# Lecture Notes: An Antibody Fv Against 4a-Hydroxytetrahydrobiopterin Dehydratase

The surface covered by the binder has three neighboring parts. One is a helix presenting F23, R27, L30 and A34. Next comes a strand with I46 and F48, and after it a loop with G49, R50 and E51. The site is therefore greasy in the middle and charged toward the loop. The target is 4a-hydroxytetrahydrobiopterin dehydratase from Piscirickettsiaceae, possibly one domain of it. Every structure here is a computed model, and every verdict on binding derives from a predicted score for the interface, not from an experiment.

Target sequence: MNERWKVKSKPASLEARFEFDNFNNLRSFLDDLAEQADQLEHHPNISFGREHVSVIIYSQADELQEVDYSLAKGMDEAYQRFSNNS

The binder is an antibody Fv. Its residues carry the prefix H: (heavy chain) or L: (light chain), numbered sequentially along each chain; target residues have no prefix.

Starting binder: VH: EVQLVESGGGLVQPGGSLRLSCAASGFGDDIPSSNWVRQAPGKGLEWVSYISEKGSSTYYADSVKGRFTISRDNAKNSLYLQMNSLRAEDTAVYYCARDSPLSDDVFYTDLILYWGQGTLVTVSS VL: DIVMTQSPLSLPVTPGEPASISCRSSQSLLFAFGIQLLDWYLQKPGQSPQLLIYLASNRLSGVPDRFSGSGSGTDFTLKISRVEAEDVGVYYCMQQIGPYTFGQGTRLEIK

In the starting model, the first light-chain loop, CDR-L1, lay over the helix and reached F48. CDR-H3 ran beside the strand, while CDR-H2 and CDR-L3 met R50 and E51. Each variant below was built on the running best of its moment and compared with it.

1. Following L:F31E, this binder was predicted to bind the target more weakly, so the start remained the running best. In CDR-L1, L:F31 had touched target F23, R27, L30 and F48. The glutamate kept R27 and L30 and formed a salt bridge with R27, but it lost both phenylalanines and sat near the like-charged D31. Probably one salt bridge did not repay a charge placed among greasy side chains.

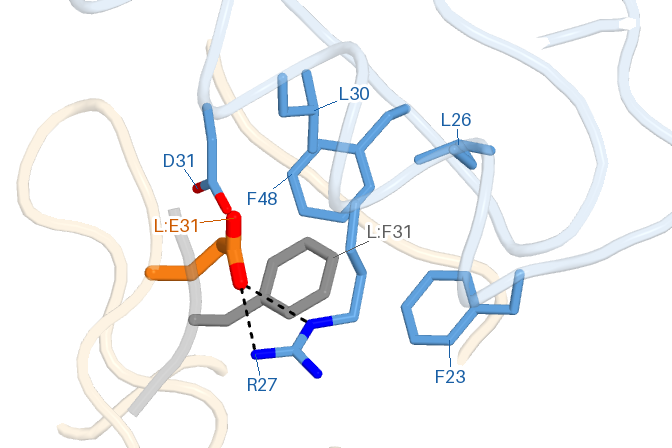
Close-up of L:F31E, with the old side chain gray, the new one orange and target residues, including F23, R27, L30, D31 and F48, blue. Dashes in these pictures mark polar contacts in a single prediction; the description keeps to bonds found in a majority of the models.

2. Carrying L:Q96F, the binder was probably a stronger binder than the running best, and the replacement was kept. This CDR-L3 residue bonded through its backbone to target R50 both before and after. The new aromatic ring showed no steady contact of its own, so the modelled contacts do not explain the predicted gain.

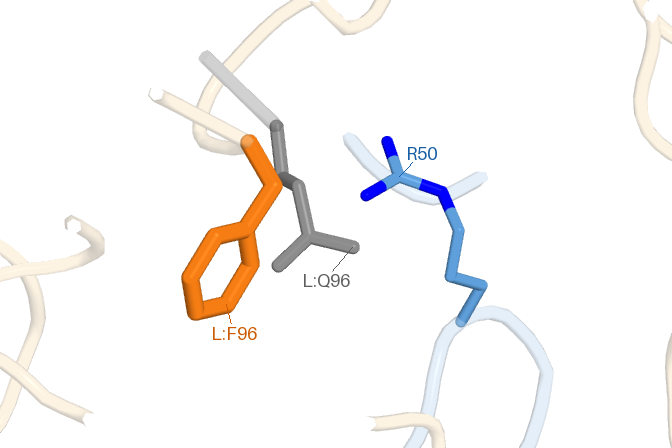
Close-up of L:Q96F beside target R50.

3. The binder bearing L:F33M performed like the running best in the predictions, and was not carried forward. In CDR-L1, L:F33 had rested against target L30, L33, A34 and I46. Methionine held L30 and I46, and exchanged L33 and A34 for F48. Both side chains are large and apolar, which may be why the swap cost nothing.

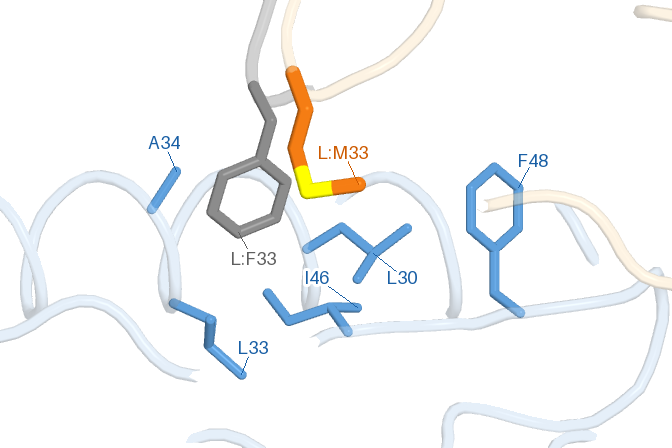
Close-up of L:F33M with target L30, L33, A34, I46 and F48.

4. Should L:L37S be adopted, the target will, by prediction, be held more weakly; the running best stood. L:L37, at the far end of CDR-L1, had touched target F23. Serine, small and polar, made no lasting contact, and L:F31 also lost F23. A new hydrogen bond from H:S56 to target E51 did not make up the difference. The likely cost was apolar contact around F23.

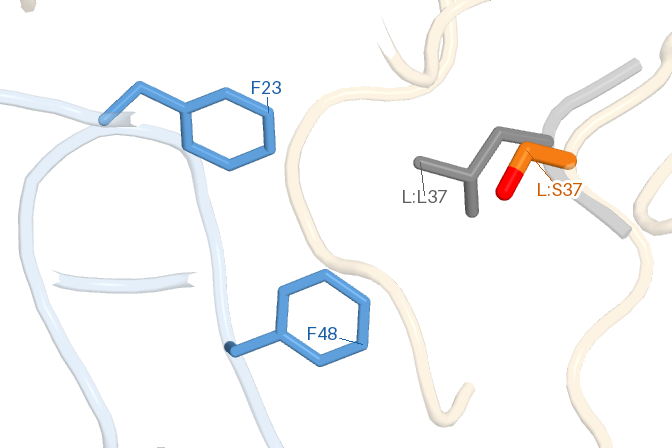
Close-up of L:L37S near target F23 and F48.

5. Our model suggests that L:L37R greatly hinders recognition of the target, and it was set aside. The leucine's contact with target F23 was the one at stake, but the variant's placement on the target could not be modelled with confidence, so no new contacts can be read. A long, charged side chain is presumably a poor substitute for leucine beside a phenylalanine.

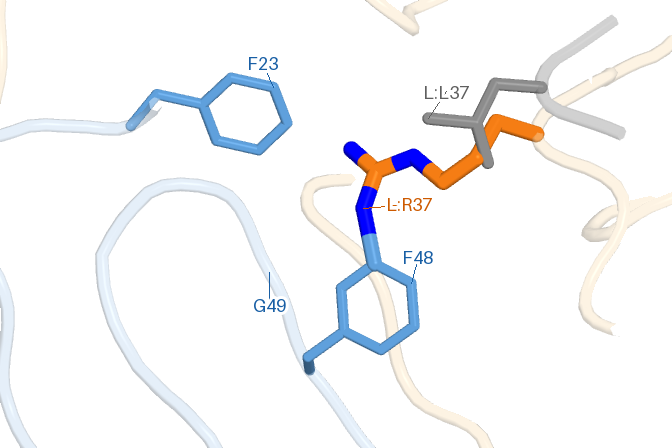
Close-up of L:L37R near target F23, F48 and G49.

6. The H:T109V variant is predicted to show stronger binding than the running best, and it became the new one. In CDR-H3, H:T109 had hydrogen-bonded to the backbone of target F48 through both its backbone and its side chain, while touching F48 and H52. Valine kept only the contact with F48. Elsewhere, H:E53 gained a salt bridge with target R17, H:Y50 a hydrogen bond to E51, and H:V106 a backbone pairing with I46. In exchange, H:S52 and H:S57 lost their bonds to E51, and H:F107 its backbone pairing with F48. An apolar side chain plausibly suits F48, but its share cannot be separated from these shifts.

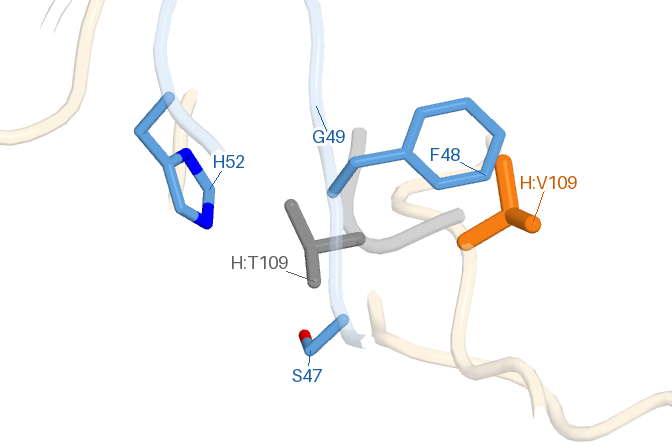
Close-up of H:T109V with target S47, F48, G49 and H52.

7. Following L:F31L, this binder was predicted to bind the target as strongly as before, and the running best was unchanged. Leucine still met target R27, L30 and F48, though it gave up F23, and the backbone hydrogen bond from L:L30 to R27 disappeared. Enough apolar bulk probably remained to cover L30 and F48.

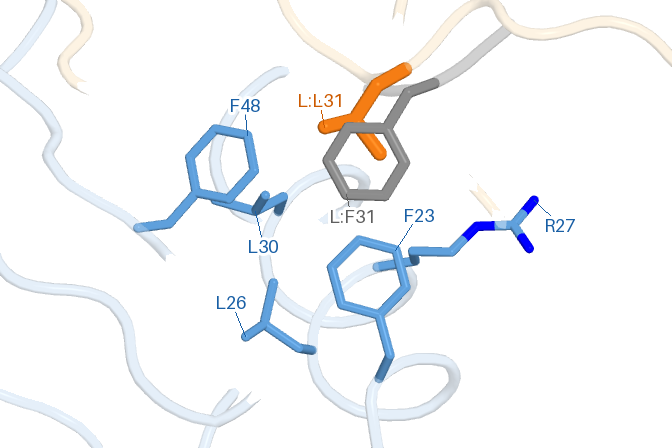
Close-up of L:F31L with target F23, L26, R27, L30 and F48.

8. Carrying L:F31A, the binder was probably a far weaker binder than the running best, and was dropped. Alanine kept none of the phenylalanine's contacts with target F23, R27, L30 and F48. The heavy chain also shifted: H:Y108 now touched F48 and H:F107 paired with its backbone, but H:V106 and H:Y108 lost their backbone pairings with I46. H:S57 replaced H:Y50 as the hydrogen-bonding partner of E51. The simplest inference is that alanine is too small here.

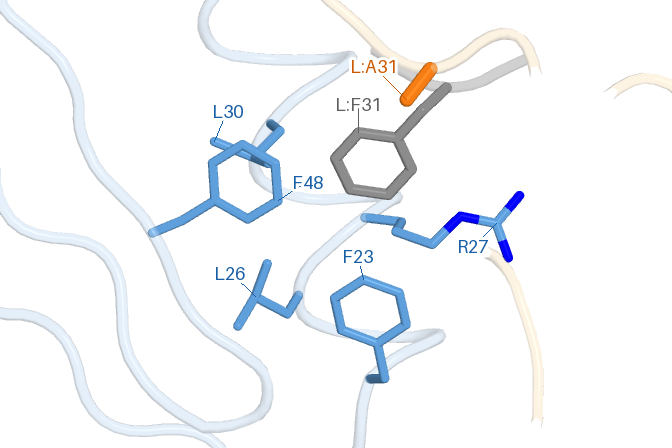
Close-up of L:F31A with target F23, L26, R27, L30 and F48.

9. The binder bearing L:F31Y far underperformed the running best in the predictions, which therefore stood. Tyrosine has nearly the shape of phenylalanine plus a polar hydroxyl. No trustworthy placement of this variant emerged, so its contacts cannot explain the loss; the hydroxyl may be unwelcome in such greasy surroundings, but that is only a guess.

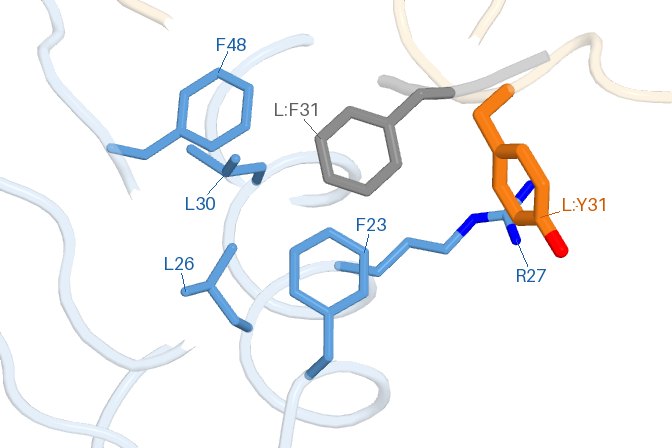
Close-up of L:F31Y, laid onto the earlier design's pose, with target F23, L26, R27, L30 and F48.

10. Should L:A32L be adopted, the target will, by prediction, be held much more weakly; it was not kept. In CDR-L1, L:A32 had sat against target L30, whereas the larger leucine met L30 only marginally. Nearby, L:L30 lost its backbone bond to R27 and L:F33 its contact with L33. On the heavy chain, H:V106 lost its backbone pairing with I46. The added bulk probably did not fit against the helix.

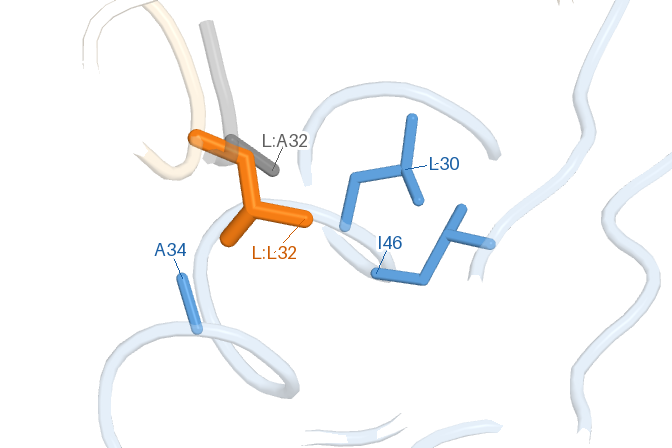
Close-up of L:A32L, with the old binder laid onto the new pose, near target L30, A34 and I46.

11. Our model suggests that L:F31M does not affect recognition of the target, and the running best was retained. Methionine kept target L30 and F48 but released F23 and R27, and the backbone bond from L:L30 to R27 was lost again. As with leucine, a sizeable apolar side chain seemed sufficient.

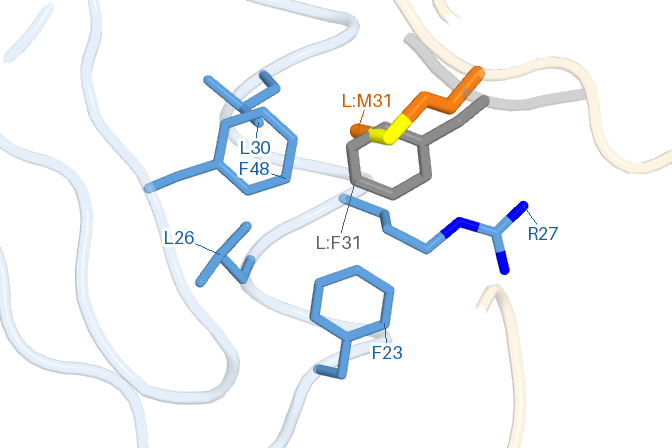
Close-up of L:F31M with target F23, L26, R27, L30 and F48.

12. The H:D110E variant is predicted to show binding on par with the running best, and was not adopted. In CDR-H3, H:D110 paired by backbone with target F48 and lay against G49. Glutamate preserved both and added contact with H52. It has the same charge and is slightly longer, a mild change that matches the flat prediction.

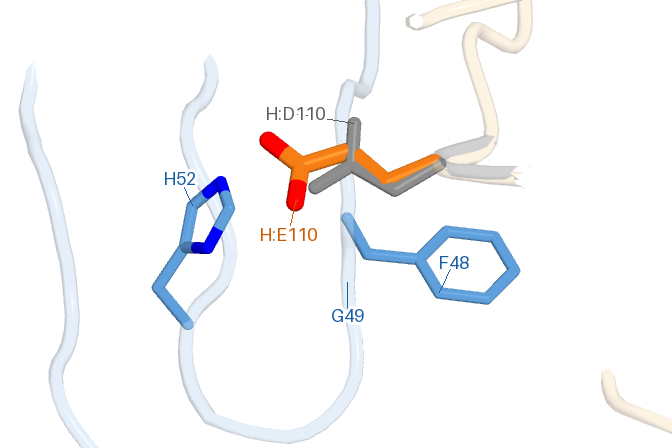
Close-up of H:D110E with target F48, G49 and H52.

13. Following H:V106N, this binder was predicted to bind the target more strongly, and the replacement was carried forward. In CDR-H3, H:V106 had only its backbone pairing with target I46. Asparagine retained that, while its side chain hydrogen-bonded to the backbone of P44 and touched N45. A polar side chain likely found partners here that valine could not use.

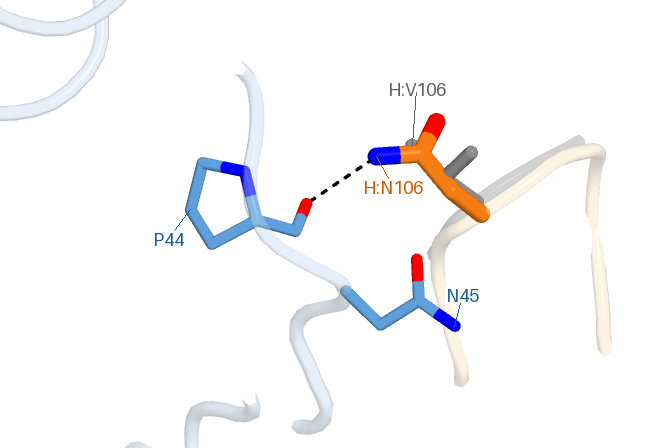
Close-up of H:V106N with target P44 and N45.

14. Carrying H:F107V, the binder was probably a stronger binder than the running best, and it took over that role. H:F107, also in CDR-H3, had touched target I46; valine touched both I46 and F48. On the light chain, L:L37 lost F23 and L:I97 lost R27. The smaller apolar side chain perhaps suited the strand better, outweighing those losses.

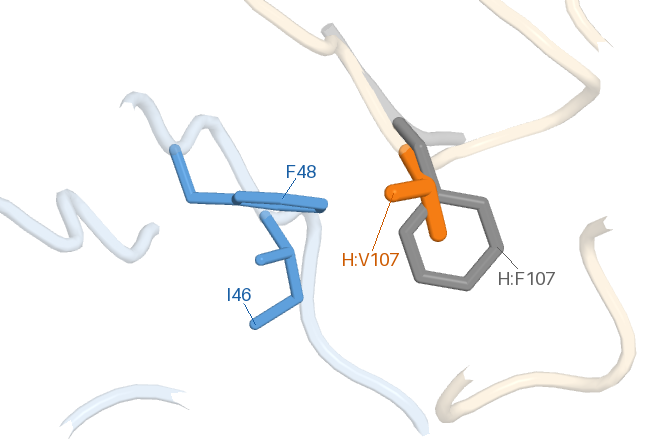
Close-up of H:F107V with target I46 and F48.

15. The binder bearing H:Y50W performed like the running best in the predictions, and was left out. In CDR-H2, H:Y50 had lain against target R50 and hydrogen-bonded to E51. Tryptophan covered both residues but lost the hydrogen bond. Broader aromatic contact may have offset it.

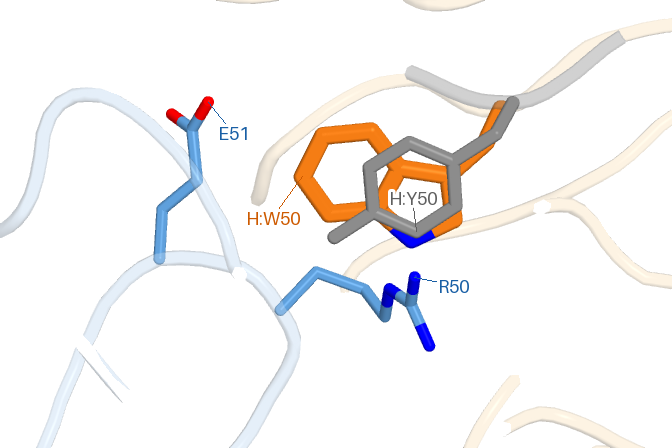
Close-up of H:Y50W with target R50 and E51.

16. Should H:Y59R be adopted, the target will, by prediction, be held equally tightly; the running best did not change. H:Y59, in CDR-H2, had only grazed target D21 and N22, and arginine made no lasting contact. Around E51, H:Y50 and H:S57 gained contact while H:S52 lost it. A position so lightly engaged probably has little to lose.

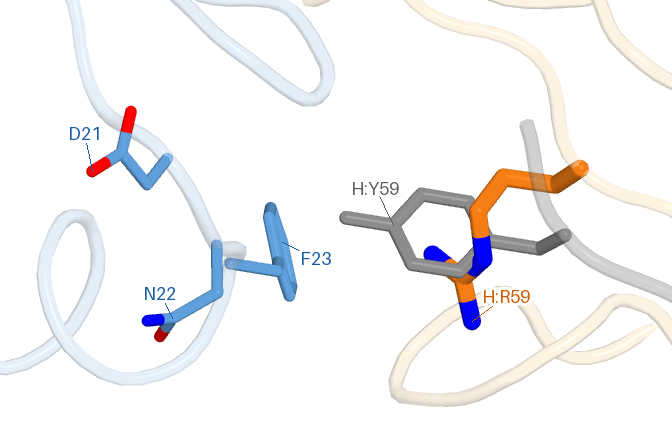
Close-up of H:Y59R near target D21, N22 and F23.

17. Our model suggests that H:D110Y does not affect recognition of the target, and it was not carried forward. The backbone pairing with target F48 survived, as did contact with G49, and tyrosine added F48 and H52. Meanwhile H:V107 lost I46. These changes may have cancelled out.

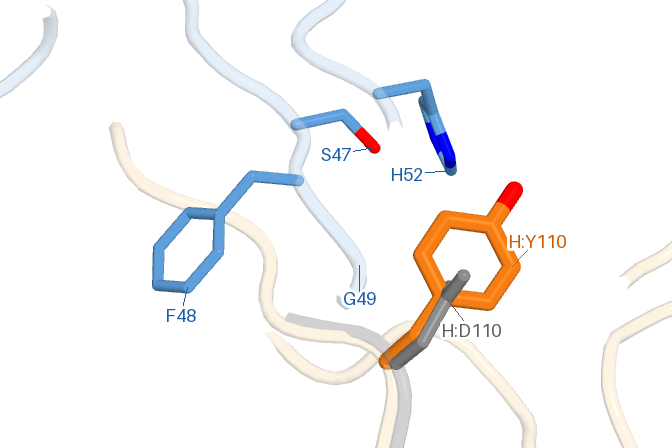
Close-up of H:D110Y with target S47, F48, G49 and H52.

18. The L:I97L variant is predicted to show binding on par with the running best, which was kept. In CDR-L3, L:I97 had made only marginal contact with target F23, R27 and R50; leucine formed a backbone hydrogen bond to R50. The two side chains are alike in size and greasiness, consistent with little change.

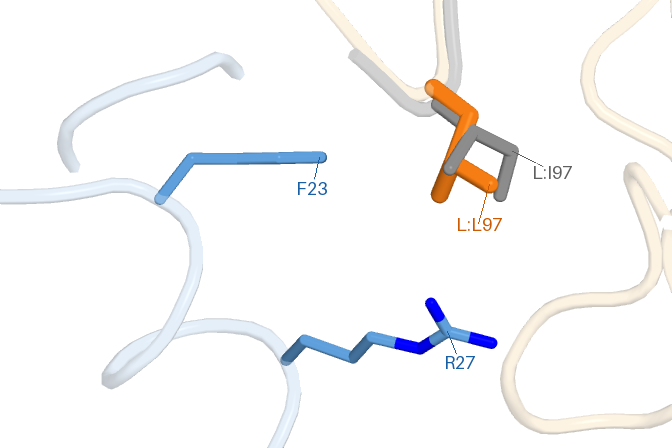
Close-up of L:I97L with target F23 and R27.

The overall best was thus the variant from paragraph 14, which combined L:Q96F, H:T109V, H:V106N and H:F107V. It was predicted to bind far more strongly than the start.

Final binder: VH: EVQLVESGGGLVQPGGSLRLSCAASGFGDDIPSSNWVRQAPGKGLEWVSYISEKGSSTYYADSVKGRFTISRDNAKNSLYLQMNSLRAEDTAVYYCARDSPLSDDNVYVDLILYWGQGTLVTVSS VL: DIVMTQSPLSLPVTPGEPASISCRSSQSLLFAFGIQLLDWYLQKPGQSPQLLIYLASNRLSGVPDRFSGSGSGTDFTLKISRVEAEDVGVYYCMQFIGPYTFGQGTRLEIK

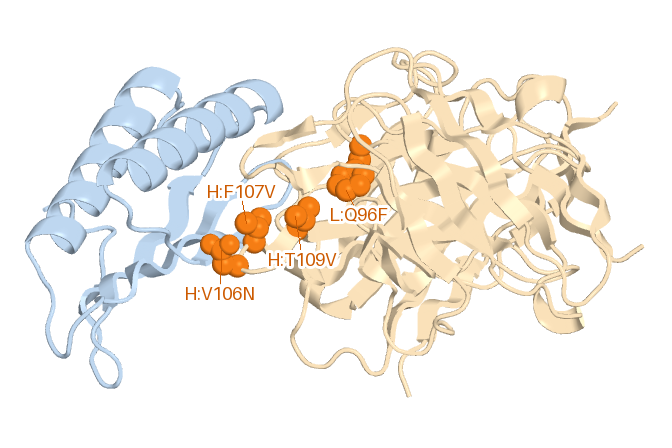
The whole final complex, with the target pale blue, the binder pale orange and the side chains that differ from the start shown as orange spheres.

What does this target want from a binder? Over the helix, the predictions favor a large apolar side chain at L:31: phenylalanine, leucine and methionine scored alike, while glutamate, alanine and tyrosine lost ground. L:33 accepted phenylalanine or methionine. L:32 favored small alanine over leucine. At L:37, leucine was preferred to serine or arginine, although its contact with F23 later vanished without harm to the prediction.

Along the strand, the predictions favor valine at H:107 and H:109, near I46 and F48, and asparagine at H:106, where it reaches P44 and N45. The benefit at H:109 came with wider rearrangements. H:110 tolerated aspartate, glutamate and tyrosine, all of which kept the backbone pairing with F48.

Near R50 and E51, an aromatic residue at H:50 served well, whether tyrosine or tryptophan. Phenylalanine at L:96 was favored for reasons the contacts do not reveal. H:59 and L:97 seemed forgiving in the single replacement tried at each. What the predictions advise against is charge or lost bulk at L:31, extra bulk at L:32, and polar or charged side chains at L:37.